Designing a nanobody against tryptophan synthase

How does a binder grip a surface that mixes acidic side chains, which prefer water, with greasy ones and exposed loop backbone? This site on a Bacillota tryptophan synthase poses that problem. All structures and binding effects described here are computed, not measured.

Target sequence: MSVKIIGYLSFGYPTIEKSIERADIYIKAGCDFLEVDFPTDNAYLDSDFIGGRMKAAMEACDDFDKYFKGIETLKEKYPNTPIILLAYEHTIKAIGVEKFIKRCKELETYDLIMVGLENEDIKNQLIKEGIKISCWVPFDLPEENVTSALASNGFVYLQSKSGGKEKEGYETLDKCIKYLRERGIKNPIYCGVGVSTREDIVRIEKAGADAAFIGSALLKQETDEDIINYIQSLKSN

Starting nanobody: QLQLVESGGGLVQAGGSMRLSCAASRNLAGFLMGWHRQAPGKQRELVAKILGTITSYADSVKGRFTISRDNTKNTVYLQMNSLKVEDTAVYYCAAADQGSTRLYWGQGTQVTVSS

In silico complex, binder last:
């Protein structure tokens, strides 16, 4: 199987140490990349499930220096496992934009999913300093998003399934990816949102994507054995 | 670009009802839509949000407010019942692509609840 699995880690939930232990299980089970969030008690763009876990993480630890230390631990334990960061703009501001950049450079961790963008100057400052900010592209391939992806220094975050709207002539994921490549997208294409089953992973792989994000479906696995069996089921056969 | 225009605000007595509308310039399929509010001297807070058929509400409005959408009209609604003086605020419609970094806001509509 050539498509990589990106496992979402509710970082800091229930504690930083416990989320690092969960990462140990993800990697043991064959997870290829980690998506590591900085939590917030104001996750207004997330589901109640994800947002509640972020709030609980903040209640357990609101010191972002410790979150960076936790990421350092992950990098030391798993130097060959790519980490994709996720943070709300307001969290980056609370940390301090210059401090955030400095810590990312020290940790050699540059891929970022930036949520709740309201200030393009902050985004541009991050990009100028080498942070690679993902570019979301809906399944129906709006020209605005495609043009932004062509100018982007980060991976393309491609919607994995139709939400009821498709670009005429490009109604399947394989056609969407072909279109993006023909338009000149050379960056990695990672598919996400609604990805939960082996069937989803096979469809994404056949379409030519480089990786797939697994979020809530993975988080809902409670025991080590359930986590291992679930991840192995996505990669097997 | 996505443009959002709120309407339906105004003056209402405590215990009353009001429906806010948010008209979008394009189809809202795949968008996380939300209503936020900002009372004088306070920070903007999430009131309600909807993605597909899944809804979520702030504790302060659960059971009193209902968010809904009509994709044929590119419109999102906030039905507000049993209104309280503390519901007085400017109400903003917001939209984000699912998984997106981009957030769109309307200009806001005033809701004033008198005792």
């Amino acid at each position: 199987m050539s498509v990589k699995i990106i496992g979402y880690l509710s970082f800091g939930y229930p504690t930083i140490e416990k989320s690092i232990e969960r990462a140990d299980i993800y990697i043991k089970a064959g997870c290829d990349f980690l998506e590591v969030d900085f939590p917030t008690d104001n996750a207004y763009l997330d589901s109640d499930f994800i947002g509640g876990r972020m709030k609980a993480a903040m209640e357990a630890c609101d010191d972002f220096d410790k979150y960076f230390k936790g990421i350092e631990t992950l990098k030391e334990k798993y130097p060959n496992t790519p980490i994709i960061l996720l943070a709300y703009e307001h969290t980056i501001k609370a940390i301090g934009v210059e401090k955030f950049i400095k810590r990312c450079k020290e940790l050699e961790t540059y891929d970022l999913i930036m949520v709740g963008l309201e200030n393009e100057d902050i985004k541009n400052q991050l990009i100028k300093e080498g942070i690679k900010i993902s570019c979301w592209v809906p399944f129906d391939l709006p020209e605005e998003n495609v043009t932004s992806a062509l100018a982007s220094n980060g991976f393309v975050y491609l919607q994995s399934k139709s939400g009821g709207k498709e670009k005429e002539g490009y109604e399947t994921l394989d056609k969407c990816i072909k279109y993006l490549r023909e338009r000149g997208i050379k960056n990695p294409i990672y598919c996400g949102v609604g990805v939960s089953t082996r069937e989803d992973i096979v469809r994404i792989e056949k379409a030519g994507a480089d990786a797939a994000f697994i979020g809530s479906a993975l988080l809902k696995q409670e025991t080590d054995e359930d986590i291992i069996n679930y991840i192995q089921s996505l990669k097997s056969n | 670009q996505l443009q959002l225009v709120e309407s339906g605000g105004g003056l209402v007595q405590a215990g009353g009802s009001m429906r806010l509308s948010c008209a979008a310039s394009r189809n809202l399929a795949g968008f996380l839509m939300g209503w936020h509010r900002q009372a004088p001297g306070k920070q903007r807070e999430l009131v309600a949000k909807i993605l597909g058929t899944i809804t979520s509400y702030a504790d302060s409005v659960k059971g009193r407010f209902t968010i809904s959408r009509d994709n044929t009209k590119n419109t999102v609604y906030l039905q507000m019942n049993s209104l309280k003086v503390e519901d007085t605020a400017v109400y903003y419609c917001a939209a984000a692509d699912q998984g997106s970094t981009r957030l769109y806001w309307g200009q806001g509509t005033q809701v004033t609840v008198s005792s």

Numbering runs sequentially along each chain, not by an antibody scheme. Edits are always on the binder, and each design is made from and compared with the working design, the best so far.

Do S to Y at position 56 and D to F at position 97 make a better binder? S56 in CDR2 hydrogen-bonds to target D48, and D97 in CDR3 rests against target W136.

Result: No, the prediction is a poorer binder, with no reliable pose. Either ring may be too bulky for its place.

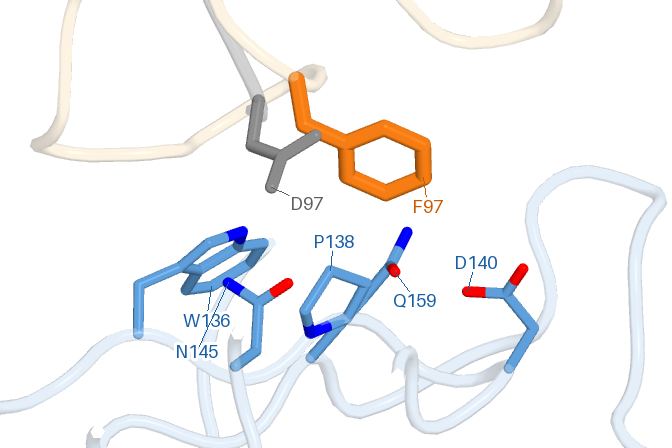
D to F at position 97, with the old side chain gray, the new one orange, and target residues including W136 and P138 blue. Here and below, any dashes link polar atoms that lie close in one sampled model; the description keeps to bonds found in a majority of the models.

Which way, if any, do Q to W at position 98 and R to N at position 102 move binding? In CDR3, Q98 touches target V193 and makes a backbone hydrogen bond to target W136, while R102 forms a salt bridge with target E120.

Result: Downward, as modelled. The binder's placement becomes uncertain; the added bulk or the lost charge pair could be responsible.

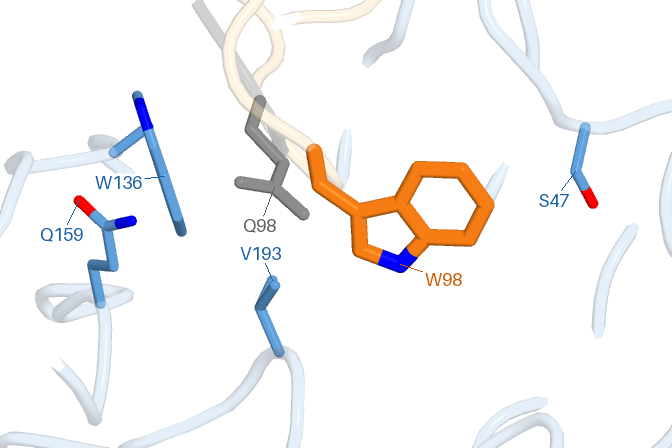
Q to W at position 98, with target W136, Q159 and V193.

What is the verdict on K to Y at position 49? K49 in CDR2 hydrogen-bonds to the backbone of target Y44 and D46.

Result: Unfavorable, with weaker predicted binding and no dependable pose. Lysine's flexible, positive tip probably suits these backbone oxygens in a way tyrosine cannot copy.

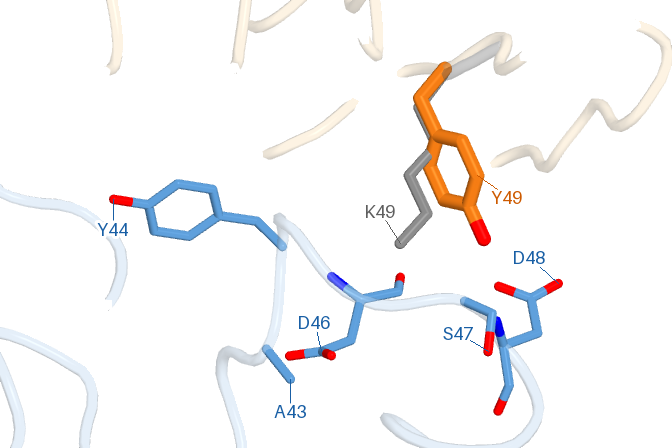
K to Y at position 49, overlaid on the earlier pose, with target Y44 and D46.

Are A to D at position 29 and S to L at position 100 expected to raise affinity? A29 in CDR1 grazes target G163, and S100 in CDR3 lies against target W136.

Result: Yes, an increase is expected, and both edits enter the working design. D29 still only grazes target G163, but L100 meets target L45 and forms a backbone hydrogen bond with target G116. Binder Q98 gains packing against target W136, while binder T101 loses it against target M114. The greasy leucine pairing is the likelier cause, though neither edit is tested alone.

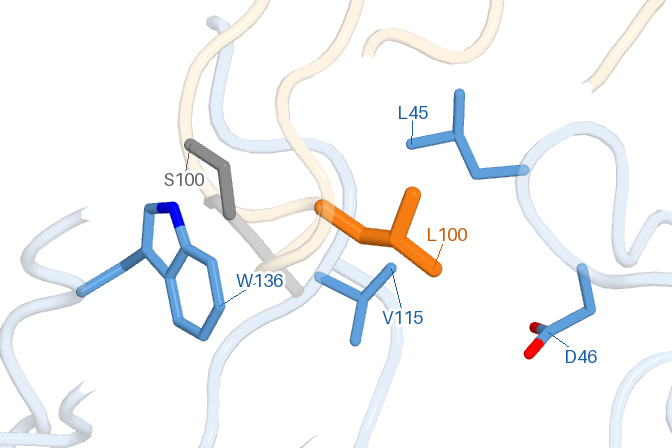
S to L at position 100, with target L45, V115 and W136.

Where does a design with K to F at position 49 and G to P at position 99 land? K49 holds the backbone of target Y44 and D46, and G99 in CDR3 brushes target W136.

Result: Far below the working design in predicted binding, without a trustworthy pose. Phenylalanine cannot supply lysine's hydrogen bonds, and proline may distort the loop.

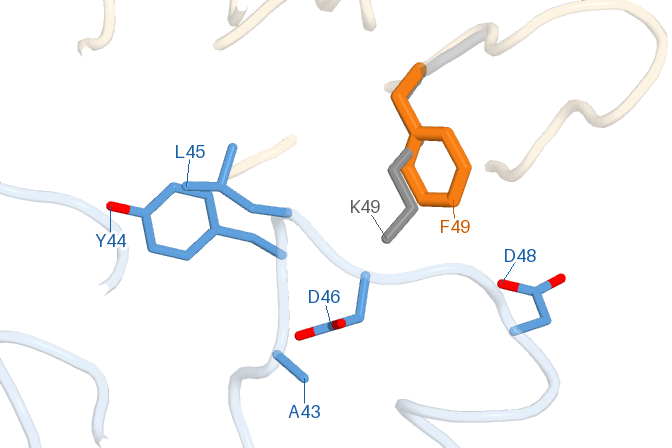
K to F at position 49, overlaid on the earlier pose, with target Y44 and D46.

Is the binder better with Q to Y at position 98 and R to K at position 102? Q98 sits against target W136 and V193, while R102 now only skims target E144.

Result: No, it is predicted to be much poorer, and its pose is unresolved. Lysine preserves the charge, so suspicion leans toward the ring at 98, without proof.

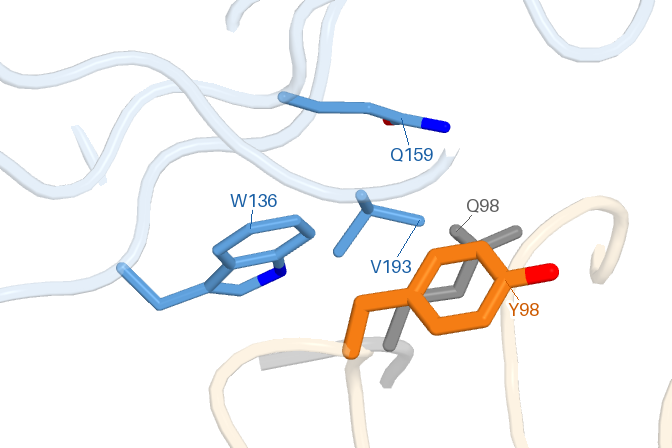
Q to Y at position 98, with target W136, Q159 and V193.

In what direction, if any, do T to R at position 55 and R to H at position 102 shift binding? T55 in CDR2 has no lasting target contact, and R102 skims target E144.

Result: Downward, by prediction. R55 finds no steady partner, and H102 lightly touches target E144, N145 and S148. The contacts explain little, though losing positive charge near an acid may matter.

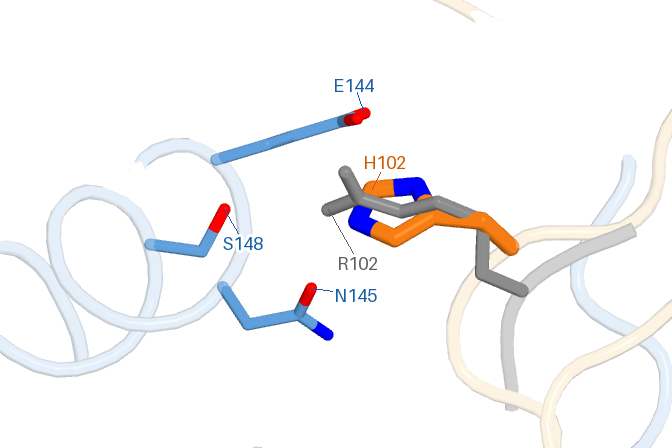
R to H at position 102, with target E144, N145 and S148.

What is the verdict on G to I at position 99 and L to Y at position 103? G99 brushes target W136, and L103 in CDR3 nestles against target L45, G116 and E118.

Result: Unfavorable, with far weaker computed binding and no settled pose. Both edits add bulk, which may crowd the loop.

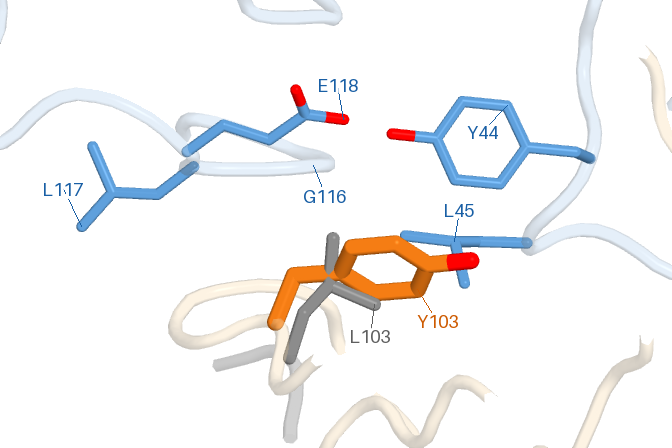
L to Y at position 103, with target Y44, L45, G116 and E118.

Should T to S at position 55 and L to I at position 100 increase affinity? T55 lacks a steady partner, while L100 touches target L45 and bonds to the backbone of target G116.

Result: No, a decrease is expected. S55 stays unengaged, and I100 contacts target L45 and V115 but loses the backbone bond. A side chain that branches next to the backbone may fit less well here.

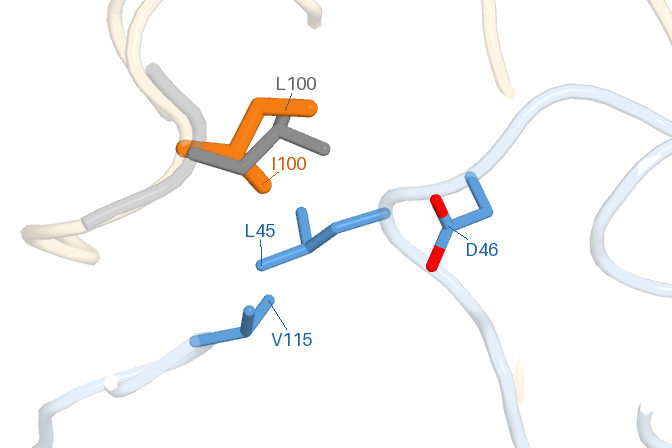
L to I at position 100, with target L45, D46 and V115.

Where do R to F at position 102 and L to D at position 103 leave the binder? R102 skims target E144, and L103 lies against target L45, G116 and E118.

Result: Far below the working design, as computed, with no reliable placement. Aspartate plausibly suffers from putting negative charge beside greasy target L45 and acidic target E118, though F102 may contribute.

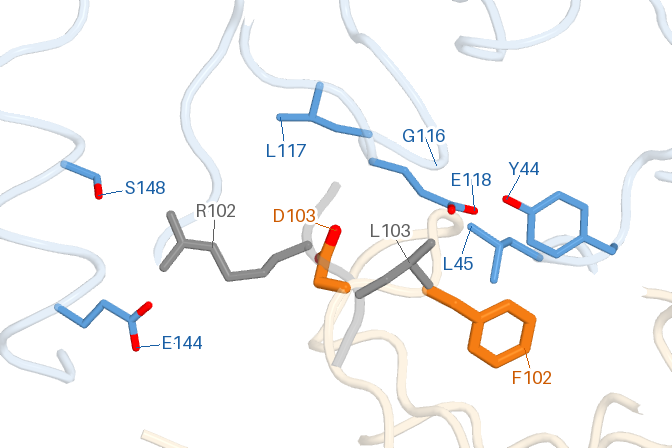
L to D at position 103 and R to F at position 102, overlaid on the earlier pose, with target L45, E118 and E144.

Do K to S at position 49 and R to G at position 102 give a better binder? K49 bonds to the backbone of target Y44 and D46, and R102 grazes target E144.

Result: No, a far poorer one is predicted, and its pose is uncertain. Serine is probably too short to replace lysine, and both edits remove positive charge facing an acidic site.

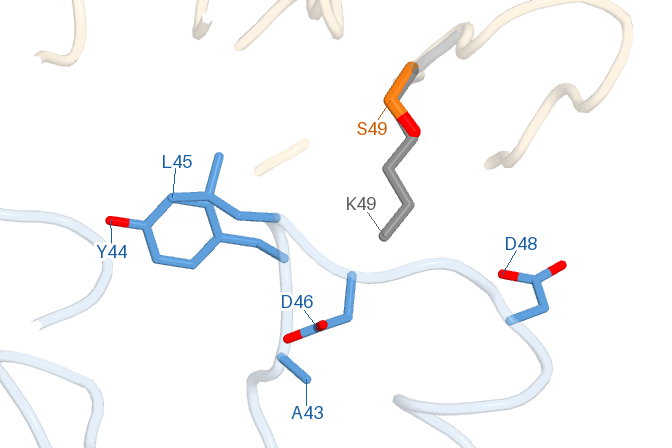
K to S at position 49, overlaid on the earlier pose, with target Y44 and D46.

Which way, if any, does binding go with S to Y at position 56 and L to I at position 100? S56 hydrogen-bonds to target D48, and L100 engages target L45 and G116.

Result: Sharply downward in the prediction, with no dependable pose. Each edit has appeared in another losing pair, so their costs may add up.

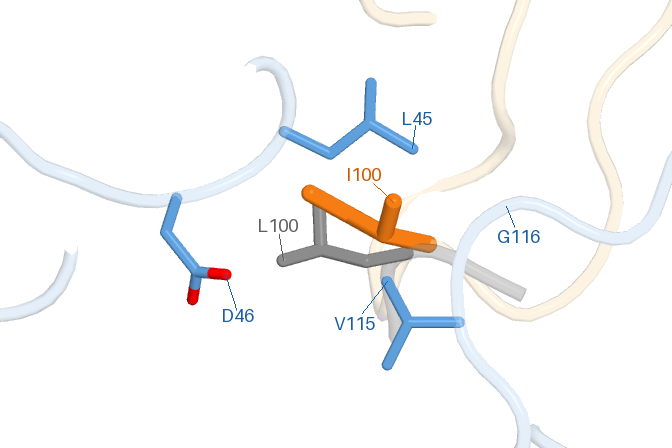
L to I at position 100, with target L45, V115 and G116.

What is the verdict on R to H at position 26 and L to V at position 100? R26 in CDR1 brushes target D140 and P142, and L100 engages target L45 and G116.

Result: Unfavorable, with weaker modelled binding. H26 has no steady contact, while V100 touches target L45 and V115 and keeps the backbone bond to target G116. Valine branches early like isoleucine, suggesting that leucine's shape matters, although the edit at 26 could also be costly.

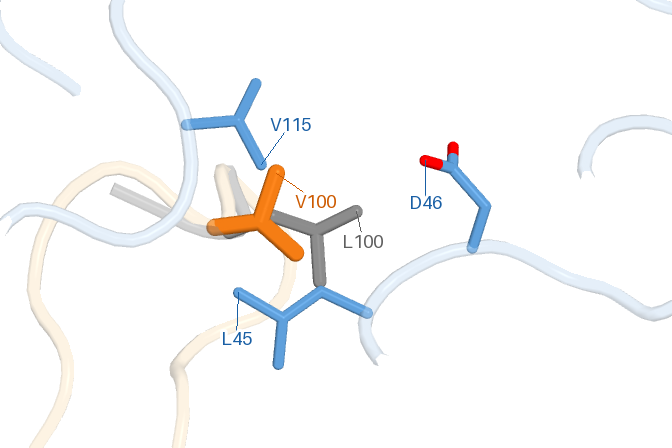
L to V at position 100, with target L45, D46 and V115.

Is L to V at position 103 expected to raise affinity? L103 rests against target L45, G116 and E118.

Result: Yes, an increase is expected, and the working design takes this edit. V103 packs against target Y44, L45 and G116 and adds a backbone hydrogen bond with target L117. The shorter side chain probably lets the two backbones approach while preserving greasy contact.

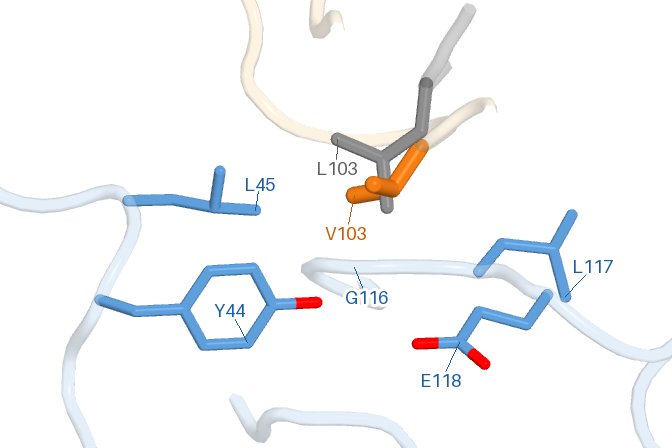
L to V at position 103, with target Y44, L45, G116 and L117.

Where does a design with L to I at position 28 and L to N at position 51 land? Neither L28 in CDR1 nor L51 in CDR2 touches the target steadily.

Result: Above the working design in predicted binding, so both edits are kept. Neither new residue makes a lasting contact, so the interface does not explain the gain.

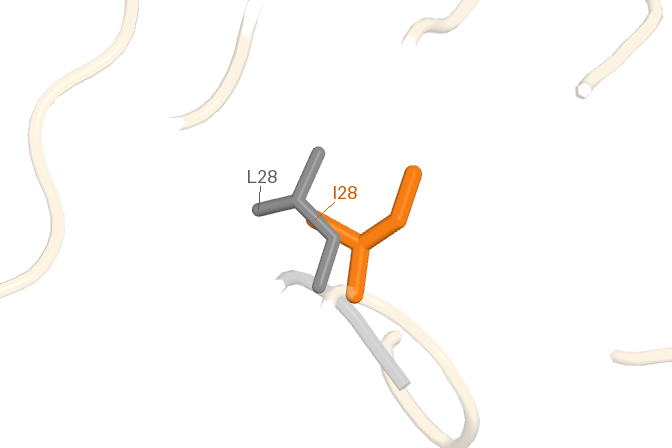
L to I at position 28, with no target residue near enough to draw.

Is the binder better with Q to E at position 98 and V to A at position 103? Q98 leans on target W136, while V103 touches target Y44, L45 and G116 and bonds to the backbone of target L117.

Result: No, it is predicted to be poorer. E98 stays against target W136 and gains a hydrogen bond to target Q159. A103 loses only target L45, and binder D97 stops packing against target W136. The lost packing or the extra negative charge may outweigh the new bond.

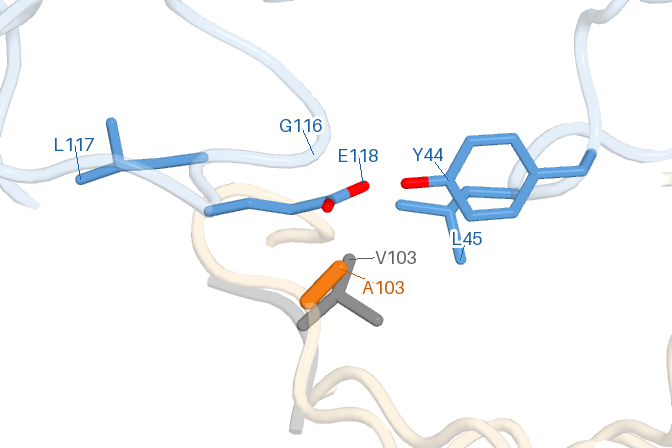
V to A at position 103, with target Y44, L45, G116 and L117.

The best design overall carries I28, D29, N51, L100 and V103. It is predicted to bind far better than the start, with a confidently modelled interface.

Final sequence: QLQLVESGGGLVQAGGSMRLSCAASRNIDGFLMGWHRQAPGKQRELVAKINGTITSYADSVKGRFTISRDNTKNTVYLQMNSLKVEDTAVYYCAAADQGLTRVYWGQGTQVTVSS

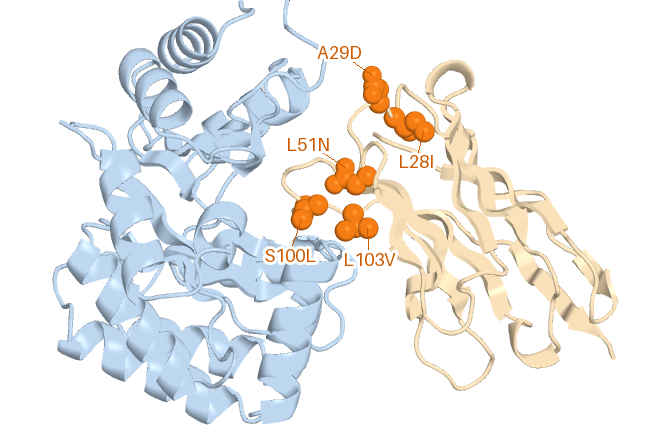
The whole final complex, with the target pale blue, the binder pale orange, and side chains that differ from the start as orange spheres.

What does this target want from a binder? The predictions favor a CDR3 whose backbone, at positions 100, 101 and 103, pairs with target G116 and L117. They favor modest greasy side chains against target L45: leucine at 100 and valine at 103. Binder L32, H36, L46 and W105 complete the cover over target Y44 and L45, while binder D97 and Q98 rest on target W136. Around these sit polar anchors: lysine at 49 for the target backbone, serine at 56 for target D48, and arginine at 102 for target E120.

The predictions argue most directly against replacing K49. On the weaker evidence of paired edits, they also disfavor rings at 56, 97, 98 and 103, replacing G99 or R102, isoleucine or valine at 100, and an acidic or very small side chain at 103.